# Mutational analysis of a nanobody designed against human TLR5

The target is human Toll-like receptor 5 (TLR5).

Target sequence: YKYDAYLCFSSKDFTWVQNALLKHLDTQYSDQNRFNLCFEERDFVPGENRIANIQDAIWNSRKIVCLVSRHFLRDGWCLEAFSYAQGRCLSDLNSALIMVVVGSLSQYQLMKHQSIRGFVQKQQYLRWPEDLQDVGWFLHKLSQQI

Starting nanobody, numbered sequentially along the chain: EVQLVESGGGLVQPGGSLRLSCAASGFTFSDYAMGWFRQAPGQEREFVALISWSGGSTDYSDSAKGRFTISRDNAKNTVYLQMNSLKPEDTGVYFCAAVEYILDSSGTYDYWGQGTQVTVSS

Backbone model:
Amino acid sequence: YKYDAYLCFSSKDFTWVQNALLKHLDTQYSDQNRFNLCFEERDFVPGENRIANIQDAIWNSRKIVCLVSRHFLRDGWCLEAFSYAQGRCLSDLNSALIMVVVGSLSQYQLMKHQSIRGFVQKQQYLRWPEDLQDVGWFLHKLSQQI
Amino acid sequence: EVQLVESGGGLVQPGGSLRLSCAASGFTFSDYAMGWFRQAPGQEREFVALISWSGGSTDYSDSAKGRFTISRDNAKNTVYLQMNSLKPEDTGVYFCAAVEYILDSSGTYDYWGQGTQVTVSS
């Protein structure tokens, strides 16, 4: 695989993703970090079809991390990417799709979205912690799953 | 349009108490962690207190611990800072701030209020 993980998130969450995840996980942010990550704002080919970029990112990445926020759920491209990544996971015996819920989304709110409903019903997701003291432990746990 | 409007500042004697309020509008308040910061003249803005979006987790600076209490009312879109045992060192402009999701107390916040003056002196 070209990448350890593709990070799929709404562009509205980019500042948070950069500060919370990329600065701690991505090797291009620090040579002390562990993972070669892929995300749209840096790694997508300008002028290429957006669906083609998403499909290439999913197939060239060992893991797909979907950062499911309120903004993610309102973005048709993010939901398409989630559905496409599920299709890859069904053809691959190892689960490559990691779902991370970010923000104050309840299970009821998540269940409204058909694209993610299977993961939500099985409680097959991580939740970004509400407690600041748990952030370091969460990053370690996420790193173990990648 | 996002607005954070602080109130409740004023002049108080050492040992006194004040309750600051910050009314928020223009965003989904229950998605945001809220913080209080303060700035004395000629000083950098310093962290005072932070509360998570549900109110389930709080953090305080060393100078605020045991004297100040941050709280929030998501039905009223308001965050509070109860300040007890006030000292002259607590004098400054107090700012309300909002950030989507928890990061840390580093002061990287999306929105800031205009501030309310707190003066602890004779």
């Amino acid at each position: 695989y070209k990448y350890d993980a593709y990070l799929c998130f709404s562009s509205k969450d980019f500042t948070w993703v950069q500060n919370a995840l990329l600065k701690h996980l991505d090797t291009q942010y620090s040579d002390q970090n562990r993972f070669n990550l892929c995300f749209e704002e840096r790694d997508f080919v300008p002028g290429e079809n957006r669906i083609a970029n998403i499909q290439d990112a999913i197939w060239n990445s060992r893991k797909i991390v979907c950062l499911v926020s309120r903004h993610f759920l309102r973005d048709g491209w993010c939901l398409e990417a989630f559905s496409y990544a599920q299709g890859r996971c069904l053809s691959d015996l190892n689960s490559a799709l990691i779902m991370v819920v970010v923000g104050s989304l309840s299970q009821y709110q998540l269940m409204k979205h058909q694209s993610i409903r299977g993961f939500v019903q099985k409680q097959q997701y991580l939740r970004w912690p509400e407690d600041l003291q748990d952030v370091g432990w969460f990053l370690h746990k996420l790193s173990q799953q990648i | 349009e996002v607005q954070l409007v602080e109130s409740g500042g004023g002049l108080v004697q050492p040992g006194g108490s004040l309750r600051l309020s910050c009314a928020a509008s223009g965003f989904t308040f229950s998605d945001y962690a809220m913080g209080w910061f303060r700035q004395a003249p000629g000083q950098e803005r310093e962290f005072v207190a932070l509360i998570s979006w549900s109110g389930g987790s709080t953090d305080y600076s060393d100078s605020a611990k045991g004297r100040f209490t941050i709280s929030r009312d998501n039905a009223k879109n308001t965050v509070y800072l109860q300040m007890n045992s006030l000292k002259p060192e607590d004098t400054g402009v107090y700012f309300c701030a909002a950030v989507e999701y928890i990061l840390d107390s580093s002061g990287t916040y999306d929105y800031w209020g205009q501030g309310t003056q707190v003066t602890v002196s004779s």

All structures and outcomes here are computed, so statements about binding describe the predicted quality of an interface and rest on no experiment.

## 1. Val99→Pro and Leu103→Tyr

The first step combines Val99→Pro and Leu103→Tyr in the nanobody's CDR3, and the pair is predicted to be strongly deleterious. In the starting design, Leu103 lies against the target's helical residues Trp16 and Ala20, while Val99 makes no lasting contact. The variant cannot be placed reliably on the target, so its contacts cannot be interpreted. Proline restricts the backbone and may distort the base of the loop, but this step does not separate the mutations. The starting design is retained.

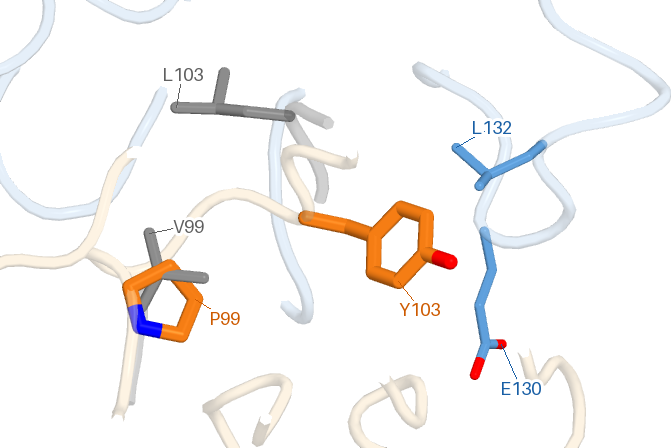
Leu103→Tyr and Val99→Pro, with the old binder superimposed on the new pose, showing old side chains in gray, new ones in orange and target Glu130 and Leu132 in blue. In every panel, a dashed line is a polar contact in that particular model; some don't hold up in repeat predictions, and the text doesn't count them.

## 2. Leu103→Tyr and Asp104→Pro

With Leu103→Tyr and Asp104→Pro, the nanobody ranks better and becomes the best design so far. Tyr103 keeps the contact with target Ala20, trades Trp16 for Val135 and hydrogen-bonds to His24. Pro104 rests against target Leu132, which aspartate only grazed. Further packing appears between binder Asp31, Glu100 and Thr108 and target Arg70, His71 and Asn19, respectively.

Either the longer reach of tyrosine or the nonpolar ring of proline could contribute. Since Tyr103 is accommodated here, Pro99 is the likelier cause of the first result.

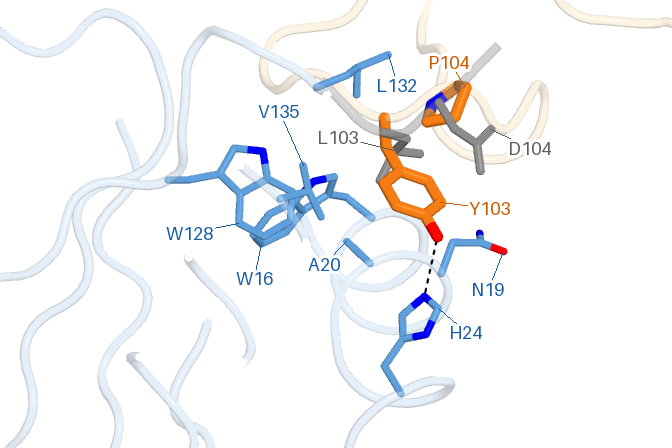
Leu103→Tyr and Asp104→Pro among target Trp16, Asn19, Ala20, His24, Trp128, Leu132 and Val135.

## 3. Phe27→Arg and Pro104→Asp

Phe27→Arg in CDR1, together with the reversion Pro104→Asp, is predicted to be neutral. Neither side chain at position 27 engages the target consistently. Asp104 gives up the packing on target Leu132, and some packing is lost elsewhere, including that of binder Trp53 on target Gly103. A new hydrogen bond from binder Tyr103 to target Asn19 may compensate. Neither mutation is kept.

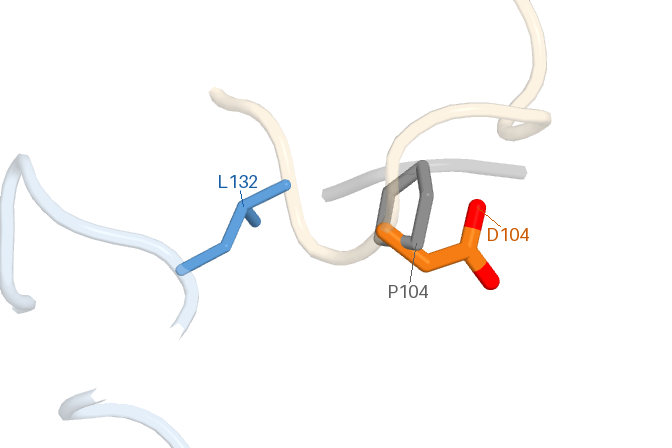
Pro104→Asp beside target Leu132.

## 4. Pro104→Asp and Tyr109→Phe

Pairing Pro104→Asp with Tyr109→Phe leaves predicted affinity about the same. Position 109, late in CDR3, has no stable target contact with or without its hydroxyl. Target Leu132 loses packing from binder positions 50, 59 and 104, while binder Tyr103 gains contact with target Trp16 and a hydrogen bond to Asn19. These changes may balance, and the step 2 design remains the best so far.

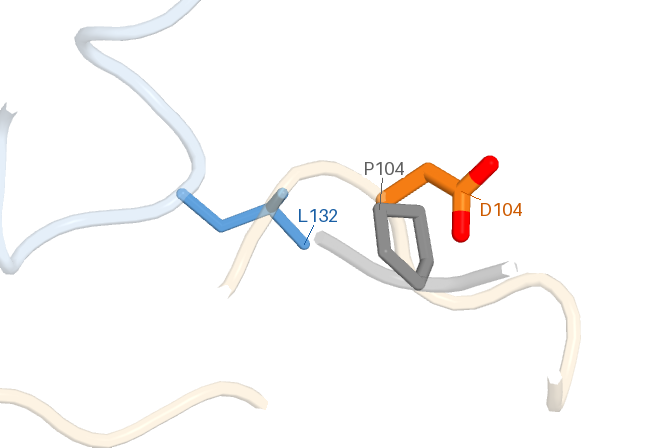
Binder position 104 in the Pro104→Asp mutation, with target Leu132.

## 5. Ala98→Arg and Pro104→Asp

The variant carrying Ala98→Arg and Pro104→Asp is expected to be a weaker binder and is set aside. Position 98, at the base of CDR3, has no persistent target contact in either form, and Asp104 again only brushes target Leu132. Binder Tyr103 gains packing on target Trp16 but loses its hydrogen bond to His24. Binder Tyr101 no longer packs against target Asp13, and binder Thr108 shifts from target Asn19 to Thr15.

Because the reversion was tolerated with other partners, arginine is the more probable cause, perhaps because its bulk disturbs the seating of the loop.

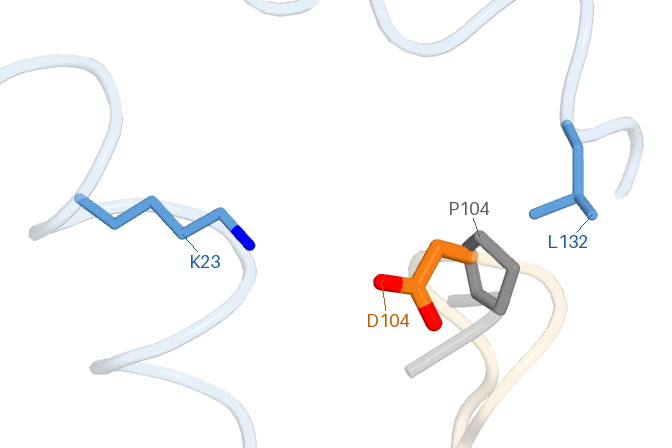
Pro104→Asp with target Lys23 and Leu132.

## 6. Ser54→Arg and Pro104→Asp

Introducing Ser54→Arg in CDR2 alongside Pro104→Asp gives a design that ranks about level with the best so far. The serine's hydrogen bond to target Glu130 becomes a salt bridge, but binder Ile102 stops packing against that glutamate, and position 104 loosens from target Leu132. Binder Tyr103 again picks up target Trp16 and Asn19. A charge pair involving a long, flexible side chain may offer little over the compact hydrogen bond it replaces. The mutations are not carried forward.

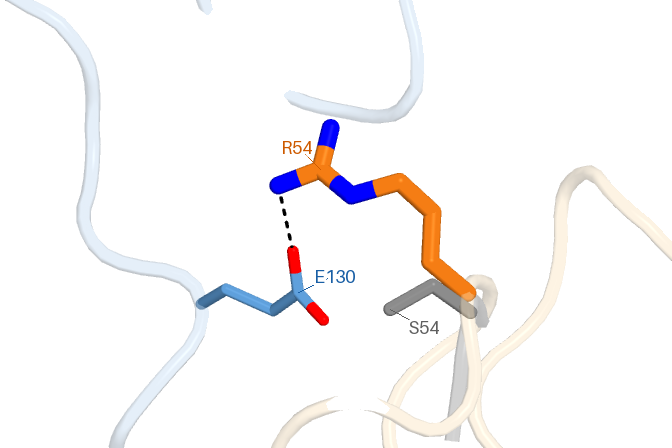
Ser54→Arg next to target Glu130.

## 7. Pro104→Asp, Ser105→Ala and Ser106→Thr

Three adjacent CDR3 mutations, Pro104→Asp, Ser105→Ala and Ser106→Thr, are together predicted to be beneficial, and all enter the best design so far. Asp104 makes only glancing contact with target Leu132. Position 105 exchanges a marginal contact with target Asn19 for an equally marginal one with Leu132, and position 106 stays unengaged.

Binder Tyr103 gains the hydrogen bond to target Asn19 while some packing is lost elsewhere, much as in the neutral step 3, so the contacts do not explain the improvement. Alanine and threonine may favor a suitable loop shape, although neither is tested alone.

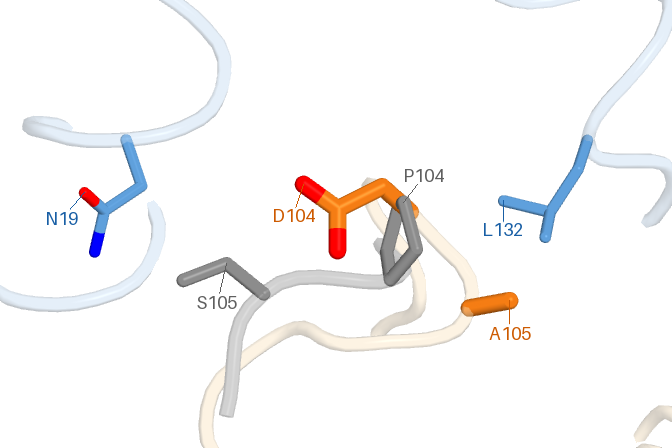
Pro104→Asp and Ser105→Ala with target Asn19 and Leu132.

## 8. Ser57→Arg

Predicted affinity is lower after the single CDR2 mutation Ser57→Arg. Serine sits against target Asp131, whereas arginine contacts both Glu130 and Asp131 and forms a salt bridge with the latter. Meanwhile, binder Tyr103 loses its hydrogen bond to target Asn19. The cost of desolvating and ordering arginine may exceed the value of the charge pair, though the contacts alone do not establish this. Ser57 stays.

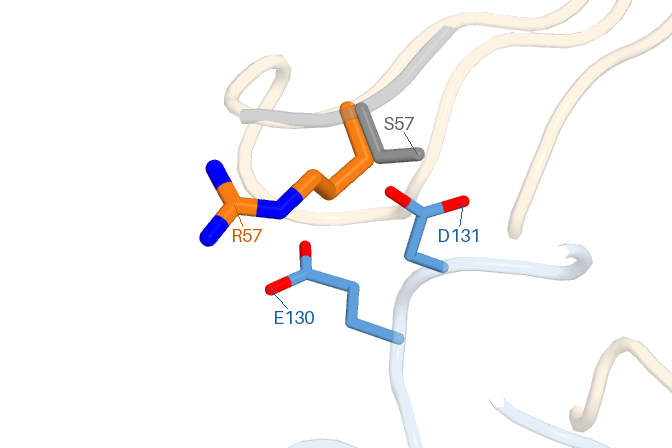
Ser57→Arg alongside target Glu130 and Asp131.

## 9. Ser52→Tyr

With Ser52→Tyr, also in CDR2, the nanobody is predicted to bind worse. Serine touches and hydrogen-bonds to target Glu130. Tyrosine spreads across Glu130, Asp131 and Leu132 and bonds to the backbone of Glu130 and Leu132, while binder Trp53 and Ser57 also gain contacts.

However, binder Ser54 loses its backbone hydrogen bond to target Glu130, binder Asp31 its bond to target Ser104, and binder Leu50 its packing on target Leu132. The large ring plausibly displaces neighbors that were already well placed. Serine is retained.

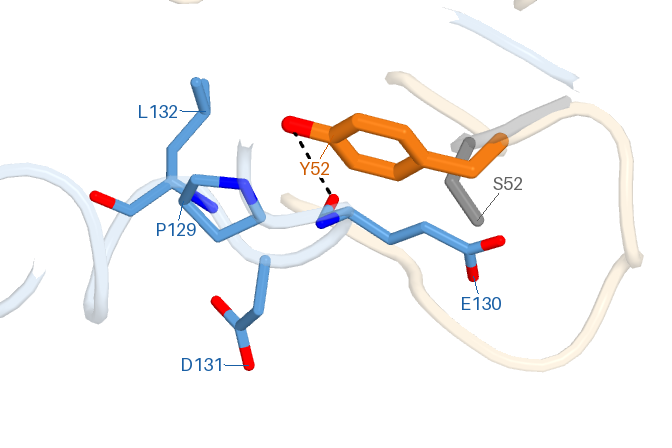
Ser52→Tyr with target Pro129, Glu130, Asp131 and Leu132.

## 10. Ala33→Tyr and Gly35→Ala

The CDR1 mutations Ala33→Tyr and Gly35→Ala yield what is expected to be a stronger binder, now the best design so far. Ala33 had no regular partner, but Tyr33 lies against target Glu130 and hydrogen-bonds to its backbone. Position 35 remains out of steady contact. Binder Tyr101 gains packing on target Ser69, while hydrogen bonds from binder Glu100 to target His71 and from binder Tyr103 to target Asn19 disappear.

Tyrosine here seems to reach the target loop without displacing CDR2, although an internal contribution from Ala35 cannot be excluded.

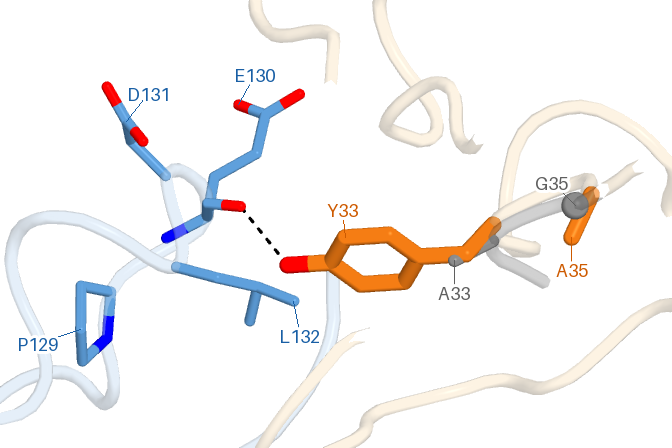
Ala33→Tyr and Gly35→Ala with the target loop from Pro129 to Leu132.

## 11. Ala35→Gly, Asp104→Glu and Thr108→Glu

The combination of Ala35→Gly, Asp104→Glu and Thr108→Glu is predicted to be neutral and is not adopted. Position 35 still has no target partner, and the CDR3 glutamates at 104 and 108 merely skim target Leu132 and Thr15, as their predecessors did. The tolerance of Gly35 suggests that Tyr33 supplies most of the previous gain, although the accompanying mutations make the comparison imperfect.

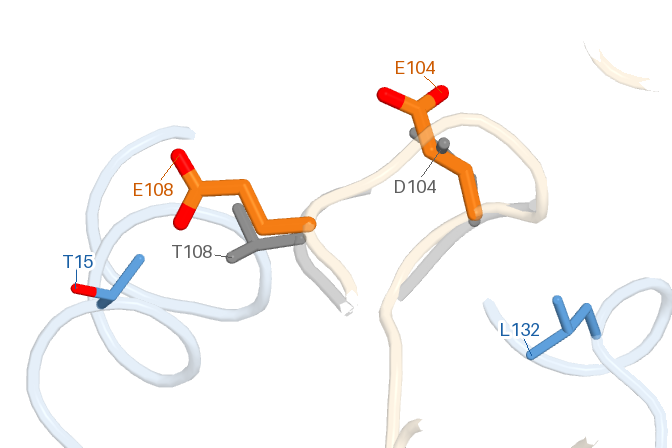
Asp104→Glu and Thr108→Glu with target Thr15 and Leu132.

## 12. Tyr101→Phe

Tyr101→Phe in CDR3 makes essentially no difference to predicted affinity. Phenylalanine preserves the packing against target Asp13, Trp16, Ser69, Val102 and Gly103, but cannot hydrogen-bond to Asp13. Binder Glu100 also loses its salt bridge with target Arg70, while binder Tyr33 gains contact with target Leu132. The ring therefore appears to matter more than its hydroxyl. The best design so far keeps Tyr101.

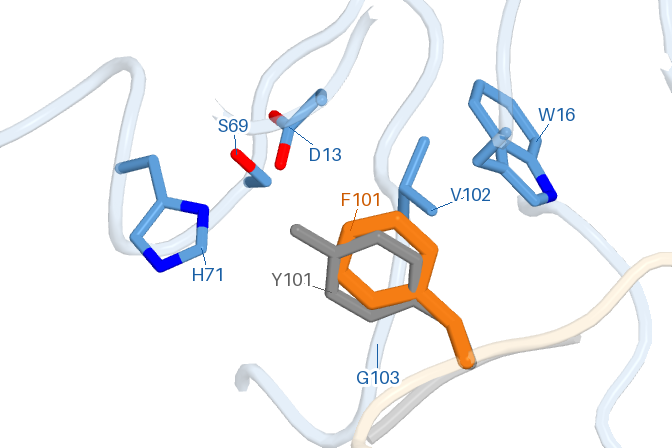
Tyr101→Phe among target Asp13, Trp16, Ser69, His71, Val102 and Gly103.

## 13. Gly107→Gln and Thr108→Glu

A variant with Gly107→Gln and Thr108→Glu in CDR3 ranks about the same, and neither mutation is kept. Position 107 finds no partner, and position 108 loses its faint contact with target Thr15. Binder Tyr101 leaves target Asp13 and bonds to the backbone of Arg70, while target Trp16 gains a backbone hydrogen bond with binder Ile102 and packing from Tyr103. The loop may have alternative arrangements of similar quality.

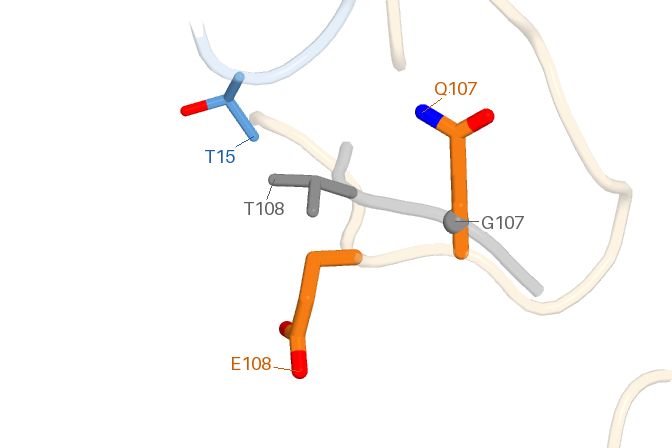
Thr108→Glu and Gly107→Gln with target Thr15.

## 14. Asp59→Leu and Thr108→Arg

After Asp59→Leu in CDR2 and Thr108→Arg in CDR3, the nanobody is predicted to bind about as well as before. Neither residue at position 59 holds a target contact in this background, and Arg108, like threonine, only grazes target Thr15. Binder Tyr33 adds a hydrogen bond to the backbone of target Pro129 and packing on Leu132, without evident benefit. Position 108 seems peripheral enough to accept either charge. The mutations are not retained.

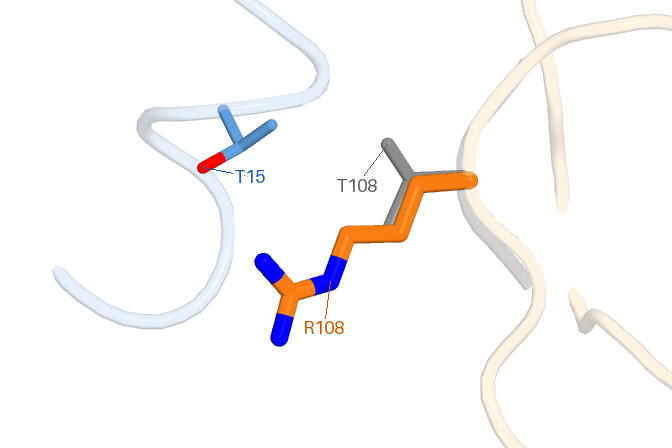
Thr108→Arg near target Thr15.

## The final design and what the target favors

The best design overall is that of step 10, which ranks far better than the start and has a confidently predicted interface. It carries Ala33→Tyr, Gly35→Ala, Leu103→Tyr, Ser105→Ala and Ser106→Thr.

Final sequence: EVQLVESGGGLVQPGGSLRLSCAASGFTFSDYYMAWFRQAPGQEREFVALISWSGGSTDYSDSAKGRFTISRDNAKNTVYLQMNSLKPEDTGVYFCAAVEYIYDATGTYDYWGQGTQVTVSS

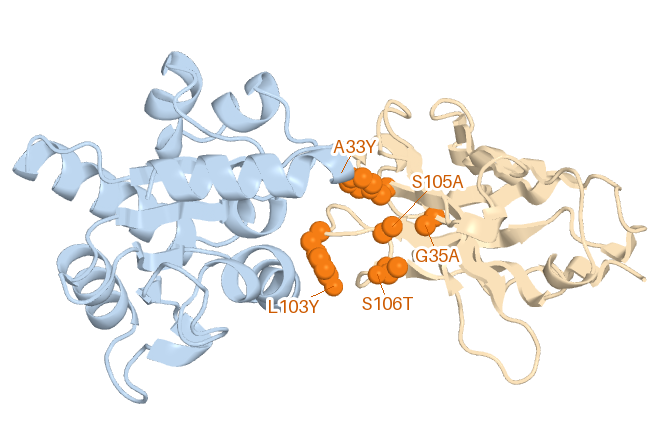
The final complex, with the target in pale blue, the binder in pale orange and side chains that differ from the start as orange spheres.

At the target's acidic loop, the predictions favor small hydrogen-bonding side chains flanked by aromatic rings. Binder Ser52 and Ser54 bond to target Glu130, and binder Ser57 to target Asp131. Binder Tyr33 reaches the Glu130 backbone, while binder Trp53 spans target Gly103, Ser104 and Glu130. Target Arg70 is matched by acidic residues at binder positions 31 and 100.

From CDR3, the predictions favor aromatic and hydrophobic side chains. Position 101 suits tyrosine or phenylalanine against target Trp16, Val102 and their neighbors. Binder Ile102 makes a backbone hydrogen bond to target Trp128 and, with binder Leu50, covers target Leu132. Binder Tyr103 lies on the target helix at Asn19 and Ala20. Binder Ala105 and Thr106 are favored as part of a combination, whereas positions 104 and 108 appear permissive.

The predictions argue against tyrosine at binder position 52 and arginine at 57, despite the contacts they add, and show no clear gain from arginine at 54. Less certainly, since neither is tested alone, they also disfavor Arg98 and Pro99 at the base of CDR3.